Nanobody design against a Frigoribacterium regulator of ribonuclease activity B domain-containing protein

This site offers a binder few large hydrophobic side chains to grip. It spans a helical stretch rich in charged and polar residues, a patch of strand, and a loop near the end of the chain. A binder has to bury enough surface here without stranding charges or hydrogen-bonding groups away from water. The target is a regulator of ribonuclease activity B domain-containing protein from an unclassified Frigoribacterium, and the binder is a 119-residue nanobody. Nothing here was measured: every structure and outcome is a computed prediction.

Target sequence: MDTGLVVHLQRCAAQLVTRRELRDRFDLARTVTHSAGFPRRAAAERAAGELRSSGYDATVTRHGLLGADLRASREDALDDDRAVTFTREVFDVVQRAGGRYDGWSAEVVAEAQA

Starting nanobody: QVQLVESGGGLVQPGGSLRLSCAASGSISFGITSGWYRQAPGEQRESVASMINHKRIRYADSVKGRFTISRDNAKNTVALQMNSLKPEDTAVYYCHAAVIQHFEFQQYWGQGTQVTVSS

The two are predicted to dock like this:
């Protein structure tokens, strides 16, 4: 297993522990946003294209002189290993394109109080 | 460096009221969640009231209708109005905030303020 992937799966697990303490409704979908950096825009655009094929809304913005940042968003629940699955999926796309995966974030979803 | 500082605890008779306040120093802006926990001697710390994503409010069943959480963005404070207090509300009350930085949660706790409800 890639050492970088292990780190991000550990960070994913840590987020889920905290979210359980905060009573996040893992079974409800929310916008999950992934971030990654690339040394060249062309590589970021290739990764973005692949992620769009997998249902992500992906945008690429300039970073510094030649680099680019990728943000990829999709509606996802967090239960049943979904968070591990999408972490691995996006990490692999980014890594294959020569980028550095930064991680994901999302709002906490709580039950509405009437 | 972020610090959370509680105030407003004390001794009160059953049926009375107290207002707790929590001030954040440093760069924190009461992030994804903020709220109040309490712990009585020999018991586990429990969530009392929370504000999620700056809007959504959740209360423990034991305090619904009696406690009200609110936020003052200008003062960077979160408050807990506690009415109709009962002896079982006696506990140390802790302010708590959670934010996501570098794609990980960072949690901050106050030092706690004692609330004692007794005759």
């Amino acid at each position: 297993m890639d050492t970088g992937l292990v780190v991000h799966l550990q960070r994913c697990a840590a987020q889920l522990v905290t979210r359980r303490e905060l009573r996040d409704r893992f079974d409800l979908a929310r916008t999950v946003t992934h971030s990654a950096g690339f040394p060249r825009r062309a590589a970021a655009e290739r990764a973005a294209g692949e992620l769009r094929s997998s249902g992500y809304d992906a945008t690429v913005t300039r970073h510094g002189l030649l680099g680019a940042d990728l943000r990829a968003s999709r509606e996802d629940a967090l239960d049943d290993d979904r968070a591990v699955t999408f972490t691995r999926e996006v990490f692999d796309v980014v890594q294959r394109a020569g980028g550095r995966y930064d991680g994901w974030s999302a709002e906490v979803v709580a039950e509405a109080q009437a | 460096q972020v610090q959370l500082v509680e105030s407003g605890g004390g001794l009160v008779q059953p049926g009375g009221s107290l207002r707790l306040s929590c001030a954040a120093s440093g760069s924190i802006s009461f992030g994804i969640t903020s709220g109040w926990y309490r712990q009585a001697p020999g018991e586990q710390r429990e969530s009392v009231a929370s504000m999620i994503n700056h809007k959504r409010i959740r209360y423990a069943d034991s305090v619904k209708g009696r406690f009200t959480i609110s936020r003052d963005n200008a003062k960077n404070t979160v408050a807990l109005q506690m009415n109709s207090l009962k002896p079982e509300d006696t506990a140390v009350y802790y302010c708590h905030a959670a934010v996501i930085q570098h794609f990980e949660f960072q949690q901050y706790w106050g030092q706690g303020t004692q609330v004692t409800v007794s005759s």

Residues are numbered sequentially along each chain, not by an antibody scheme. In the starting model, the binder's CDR3 lies across the target's helical stretch from Arg11 to Leu22 and reaches the strand at Asp102 to Ser105. CDR1 meets the target's Leu22 and Val108, while CDR2 faces its Arg23 and the loop from Val108 onward. All swaps are in the binder, and each variant is built on and compared with the running best, initially the starting nanobody.

Variant 1. Arg56→Gly and Arg58→His change CDR2, where Arg56 grazes the target's Ala110 and Ala112, and Arg58 lies against the target's Arg23 despite their like charges. The result is a large predicted loss. The model cannot place the variant reliably, so there are no new contacts to read. Any relief of repulsion may be outweighed by losing long side chains, though the swaps cannot be separated.

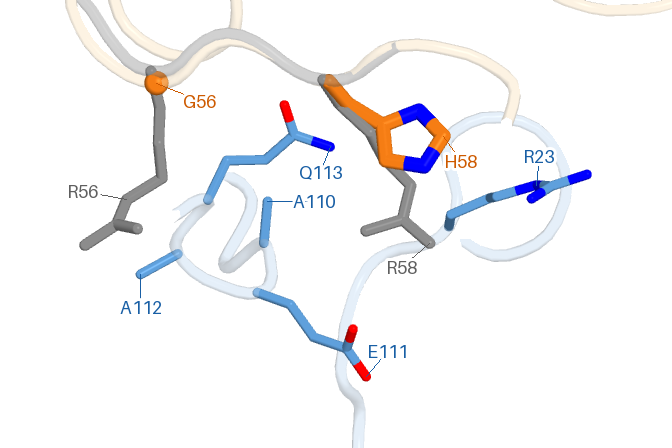
Arg56→Gly and Arg58→His are overlaid on the earlier pose near the target's Arg23 and Ala110 to Gln113, with old side chains gray, new ones orange and target residues blue. These views use one predicted model apiece and draw its polar contacts as dashes; the discussion ignores those that don't recur across predictions.

Variant 2. Phe105→His replaces a CDR3 ring that rests on the target's Gln15, Thr18, Arg19 and Leu22. The modelled interaction gets much weaker, with no dependable binding geometry. Histidine is smaller and more polar, and probably suits the nonpolar parts of these helical side chains less well.

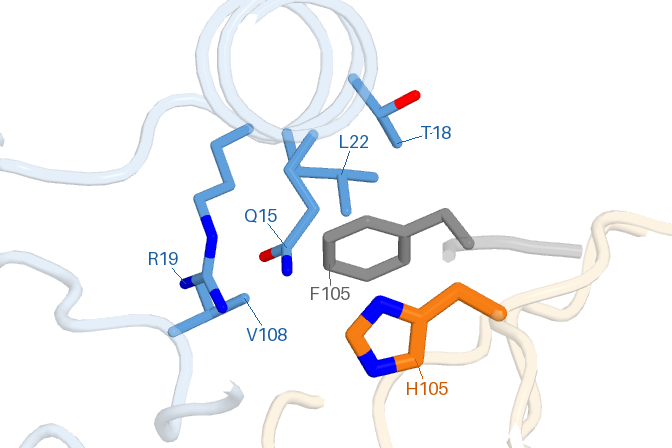
Phe105→His is overlaid on the earlier pose beside the target's Gln15, Thr18, Arg19 and Leu22.

Variant 3. Phe105→Trp puts a larger ring at the same spot, where phenylalanine touches the target's Gln15, Thr18, Arg19 and Leu22. This variant underperforms badly in silico, and its placement is uncertain. Taken with histidine, it suggests that aromatic character is not enough and that phenylalanine's size and shape matter.

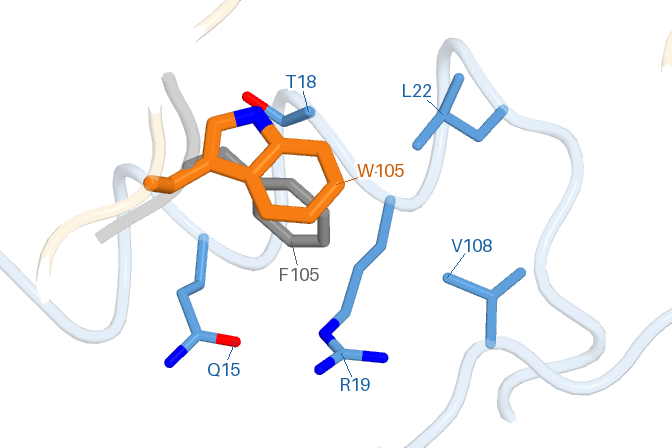
Phe105→Trp is overlaid on the earlier pose beside the target's Gln15, Thr18, Arg19 and Leu22.

Variant 4. Ile52→Leu, Arg56→Thr and Arg58→Phe rework CDR2. The old residues respectively contact the target's Val108, skim its Ala110 and Ala112, and lean on its Arg23. The combination is far inferior by the score and yields no trustworthy complex. Like variant 1, it removes both arginines, but no single swap can be blamed.

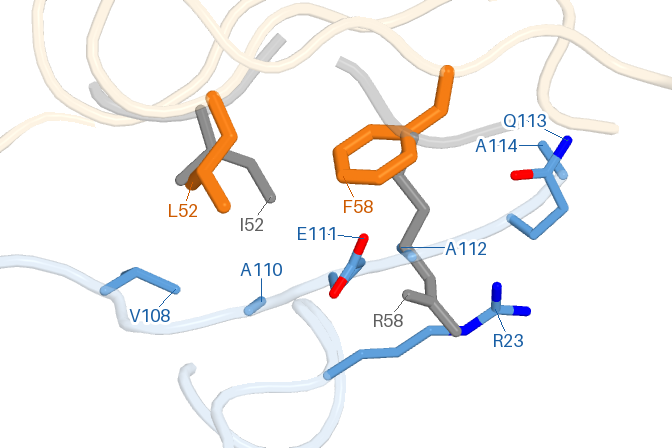
Ile52→Leu and Arg58→Phe appear with the target's Arg23, Val108 and Ala110 to Ala114.

Variant 5. Glu104→Tyr changes a CDR3 residue that lies against the target's Arg11 and forms a salt bridge with it. The swap is predicted to be severely damaging, leaving the binding geometry unresolved. Tyrosine can stack against arginine but cannot balance its charge, which is the likely cost.

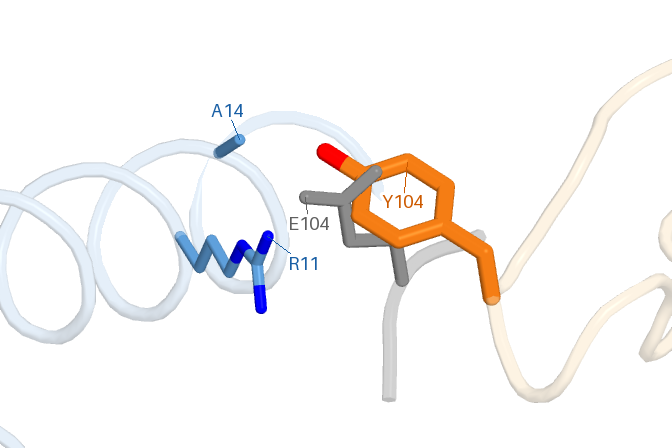
Glu104→Tyr is overlaid on the earlier pose near the target's Arg11 and Ala14.

Variant 6. Thr33→Asn, Ile100→Phe and Glu104→Arg alter residues that meet the target's Leu22, Ser105 and Arg11, respectively. A large predicted loss follows, without a credible docked structure. The charge reversal is the natural suspect, since it sets arginine against the target's Arg11 and variant 5 already shows that position to be sensitive. The other swaps cannot be judged from this result.

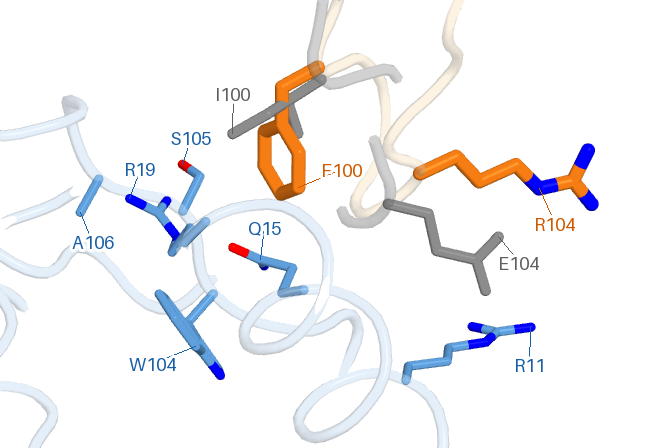
Ile100→Phe and Glu104→Arg are overlaid on the earlier pose near the target's Arg11, Gln15 and Ser105.

Variant 7. Asn53→Phe and Tyr59→Ser both fall in CDR2. Asn53 touches the target's Glu107 and hydrogen-bonds to it and to the Val108 backbone, while Tyr59 only brushes the target's Gln113. The variant falls far behind in silico, and the model finds no convincing fit. A phenyl ring cannot make asparagine's hydrogen bonds, a plausible cause, although Ser59 may contribute.

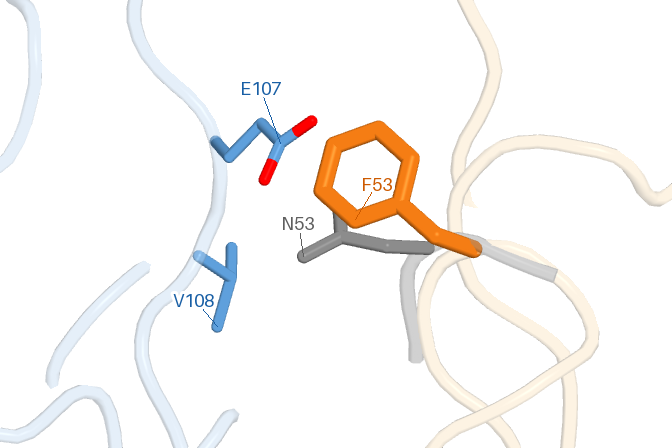
Asn53→Phe is overlaid on the earlier pose beside the target's Glu107 and Val108.

Variant 8. Arg58→His comes with Ala98→Pro in CDR3. Arg58 lies against the target's Arg23, and Ala98 makes glancing contact with the target's Leu22. The modelled interaction is much weaker, with no reliable placement. Histidine may fall short of arginine's reach, or proline may distort the base of CDR3 by restricting the backbone and removing its amide hydrogen.

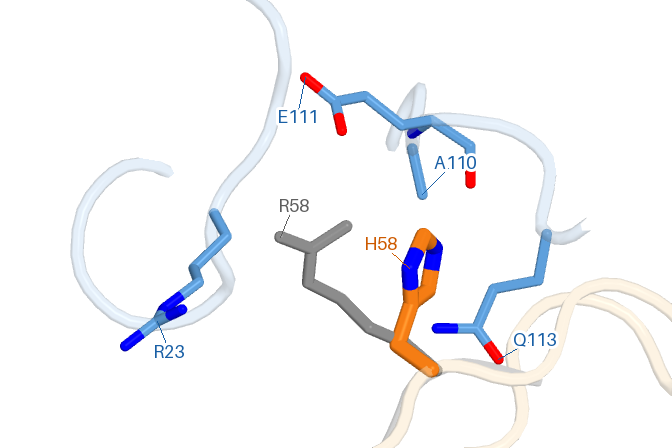
Arg58→His is overlaid on the earlier pose near the target's Arg23, Ala110, Glu111 and Gln113.

Variant 9. Ser34→Ile in CDR1 joins Ile100→Phe and Gln107→Lys in CDR3. Ser34 has no consistent target contact, Ile100 touches the target's Ser105, and Gln107 hydrogen-bonds to the target's Glu21. The set is predicted to be advantageous and becomes the running best. Phe100 reaches the target's Gln15 as well as Ser105, Lys107 forms a salt bridge with Glu21, and Ile34 still has no regular partner. Elsewhere, the binder's His102 gains a backbone hydrogen bond to the target's Arg11, while binder Asn53 and Glu104 lose their packing against target Glu107 and Arg11. Broader coverage and a matched charge could explain the gain, but the credit belongs to the set.

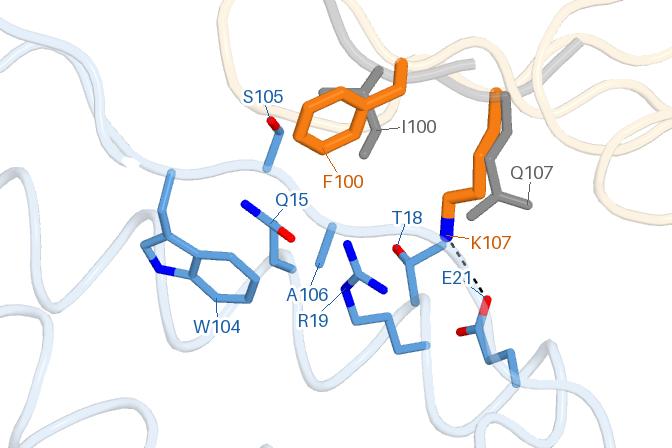
Ile100→Phe and Gln107→Lys appear with the target's Gln15, Thr18, Glu21 and Ser105.

Variant 10. Thr33→Ser and Arg56→Thr shorten two side chains. Thr33 rests on the target's Leu22, and Arg56 now touches the target's Ala112 and hydrogen-bonds to its Ala110 backbone. The modelled interaction gets much stronger, and both swaps enter the running best. Ser33 only skims Leu22, while Thr56 sits against the target's Ala110, Glu111 and Ala112, and the binder's Arg58 gains a hydrogen bond to the Glu111 backbone. A compact residue at 56 may let CDR2 settle against this loop. Thr56 is also in variant 4, so any benefit seems to depend on its neighbors, and Ser33 may share the credit.

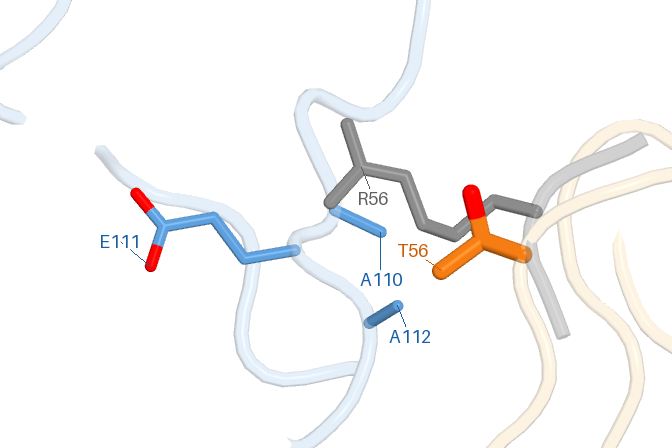
Arg56→Thr appears beside the target's Ala110, Glu111 and Ala112.

Variant 11. Phe100→Leu, Phe103→Tyr and Phe105→Glu replace the phenylalanines of CDR3. Phe100 contacts the target's Gln15 and Ser105. Phe103 covers the target's Ser35, Asp102, Gly103 and Trp104, and its backbone hydrogen-bonds to Gln15. Phe105 touches the target's Gln15, Thr18, Arg19 and Val108. The predicted loss is large, and no well-defined complex emerges. Glutamate at 105 probably sacrifices needed nonpolar contact even with the target's Arg19 nearby, though the other swaps may add to the harm.

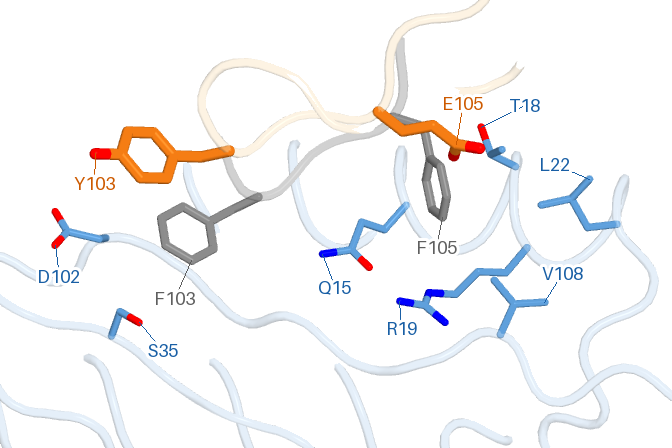
Phe103→Tyr and Phe105→Glu are overlaid on the earlier pose near the target's Gln15, Arg19, Ser35 and Asp102.

Variant 12. Ile57→Gln, Arg58→Asp and Tyr59→Ser change consecutive CDR2 residues. Ile57 grazes the target's Ala112 and Gln113, and the Tyr59 backbone hydrogen-bonds to Gln113. Arg58 touches the target's Arg23 and Gln113 and hydrogen-bonds to its Leu22 and Glu111 backbones. The variant is inferior by the score. Asp58 does form a salt bridge with Arg23 and still touches Gln113, but arginine's hydrogen bonds are gone. Gln57 only skims Gln113 and Ser59 disengages. The binder's Thr56 loses the target's Glu111, while its Phe105 picks up the target's Leu22. An exposed salt bridge apparently does not repay these losses.

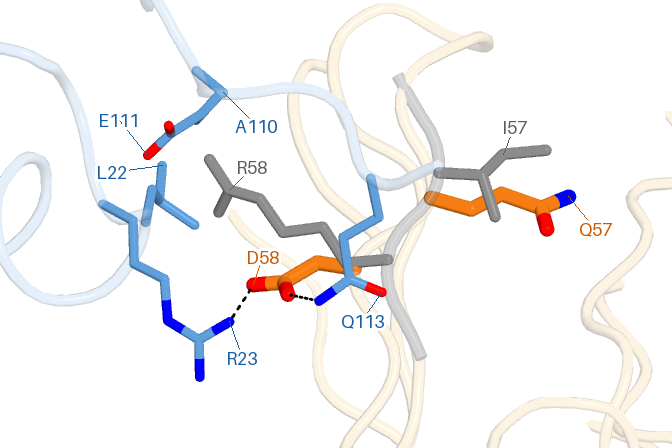
Ile57→Gln and Arg58→Asp appear with the target's Leu22, Arg23, Glu111 and Gln113.

Variant 13. Ala98→Val enlarges a CDR3 residue that has no consistent target contact in the running best. It outperforms in silico and is carried forward. Val98 lightly touches the target's Thr18 and Leu22, and the binder's Glu104 regains its salt bridge with the target's Arg11. The direct contact is modest, so valine may also help by steadying the base of CDR3, as its preference for extended backbones would allow.

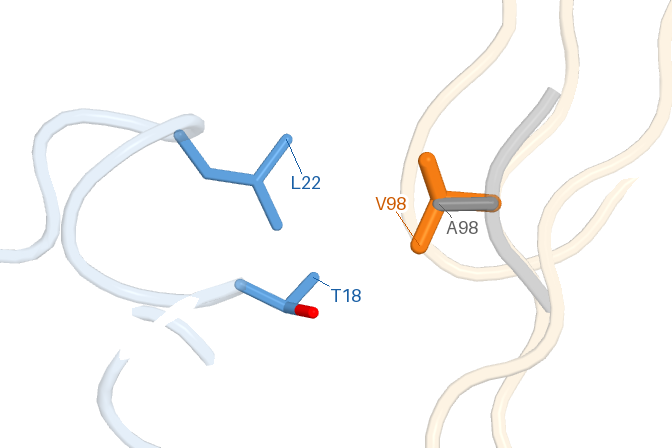
Ala98→Val appears beside the target's Thr18 and Leu22.

Variant 14. Ile32→Val, Ile52→Leu and His102→Asn touch each of the CDRs. Ile32 contacts the target's Val108, Ile52 its Ala110, and the His102 backbone hydrogen-bonds to its Arg11. The set is predicted to be tolerated, with no clear gain, so the running best stands. Val32 and Asn102 keep their predecessors' contacts, and Leu52 adds the target's Leu22 and Val108. Similar chemistry seems to do similar work, and the extra contacts bring no evident net benefit.

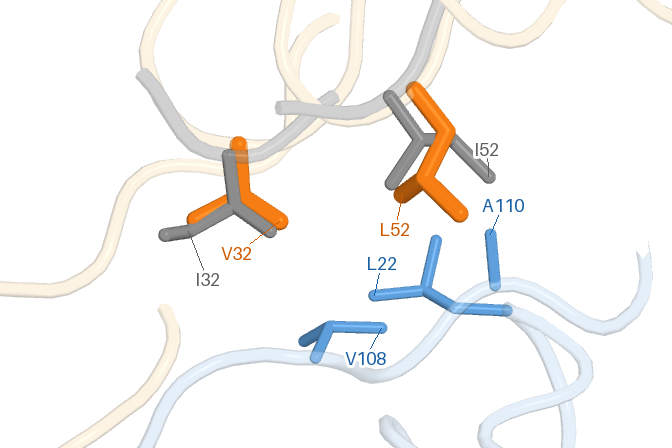
Ile32→Val and Ile52→Leu appear with the target's Leu22, Val108 and Ala110.

Variant 15. His102→Asn now comes alone, at the residue whose backbone hydrogen-bonds to the target's Arg11. The modelled interaction is essentially unchanged, and the swap is not kept. Asn102 makes the same bond, presumably because a main-chain contact depends little on the side chain.

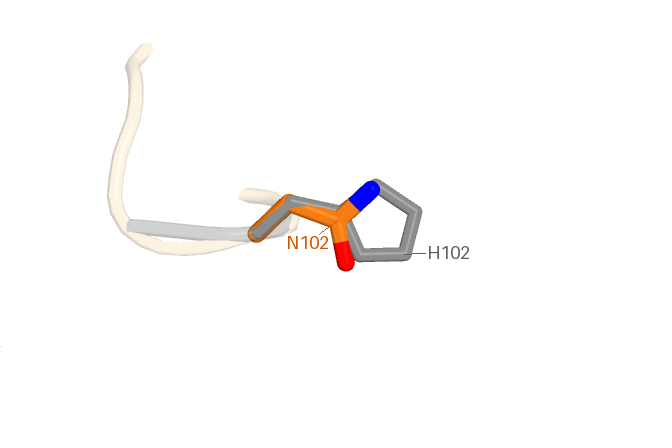
His102→Asn is shown with no target residue close enough to be drawn.

Variant 16. Ile52→Leu is paired with Arg58→Phe. Ile52 touches the target's Ala110, while Arg58 contacts the target's Arg23 and Gln113 and hydrogen-bonds to its Leu22 backbone. The pair is predicted to be damaging. Leu52 shifts to the target's Leu22 and Val108, and Phe58 retains only the Arg23 contact. Since Leu52 is tolerated within variant 14, the likelier cause is the loss of arginine's reach and hydrogen bonding.

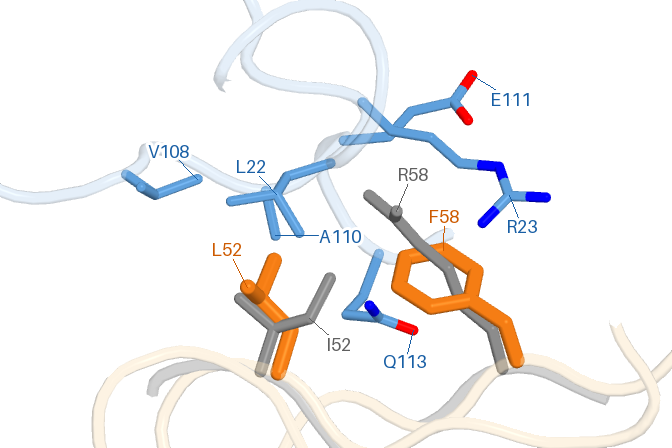
Ile52→Leu and Arg58→Phe appear with the target's Leu22, Arg23, Val108, Ala110 and Gln113.

Variant 17. Phe103→Ile replaces the ring covering the target's Ser35, Asp102, Gly103 and Trp104, at a residue whose backbone hydrogen-bonds to Gln15. The variant underperforms in silico. Ile103 keeps the target's Asp102, Gly103 and Trp104 but loses Ser35 and the Gln15 bond, and the binder's His102 loses its bond to the target's Arg11. A flat ring probably spans this strand surface better and holds the neighboring backbone in position.

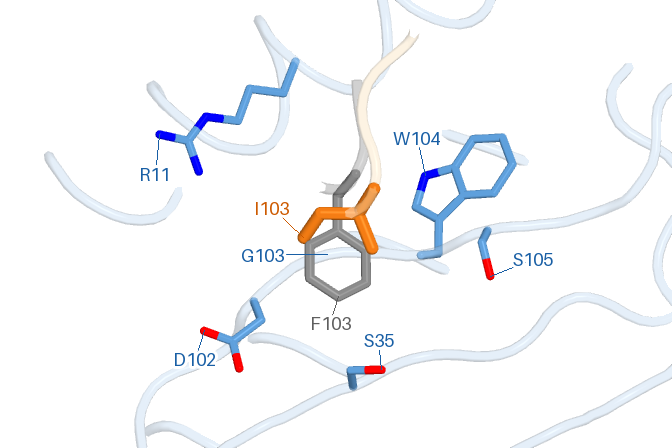
Phe103→Ile appears with the target's Arg11, Ser35 and Asp102 to Ser105.

The best design overall is variant 13, which carries Thr33→Ser, Ser34→Ile, Arg56→Thr, Ala98→Val, Ile100→Phe and Gln107→Lys. It is far superior to the starting nanobody by the score, and its interface is predicted with confidence.

Final nanobody: QVQLVESGGGLVQPGGSLRLSCAASGSISFGISIGWYRQAPGEQRESVASMINHKTIRYADSVKGRFTISRDNAKNTVALQMNSLKPEDTAVYYCHAVVFQHFEFQKYWGQGTQVTVSS

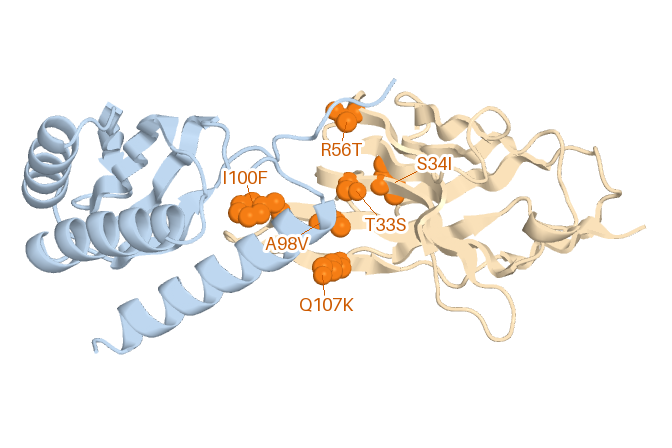
The whole final complex is shown with the target pale blue, the binder pale orange, and side chains that differ from the start as orange spheres.

For this target, the predictions favor a CDR3 with phenyl rings at the center of the contact and matched charges at its edges. The best-supported choices are binder Phe105 against the target's helix, Phe103 over its strands, and Glu104 opposite its Arg11, since single swaps at each bring a predicted loss. Valine is favored over alanine at binder position 98. Phe100 near the target's Gln15 and Ser105, and Lys107 opposite its Glu21, are favored as members of a set. Binder position 102 accepts histidine or asparagine.

Along the target's loop, the predictions favor aliphatic residues at binder positions 32 and 52, a hydrogen-bonding asparagine at 53, a compact threonine at 56, and arginine at 58, although none of these is tested alone. They argue against histidine or tryptophan at 105, isoleucine at 103, and removing the negative charge at 104. They also caution against treating binder Arg58 beside target Arg23 as a flaw to be repaired: every variant that replaces it is a predicted loss, plausibly because its hydrogen bonding to the target backbone is worth more than the repulsion costs.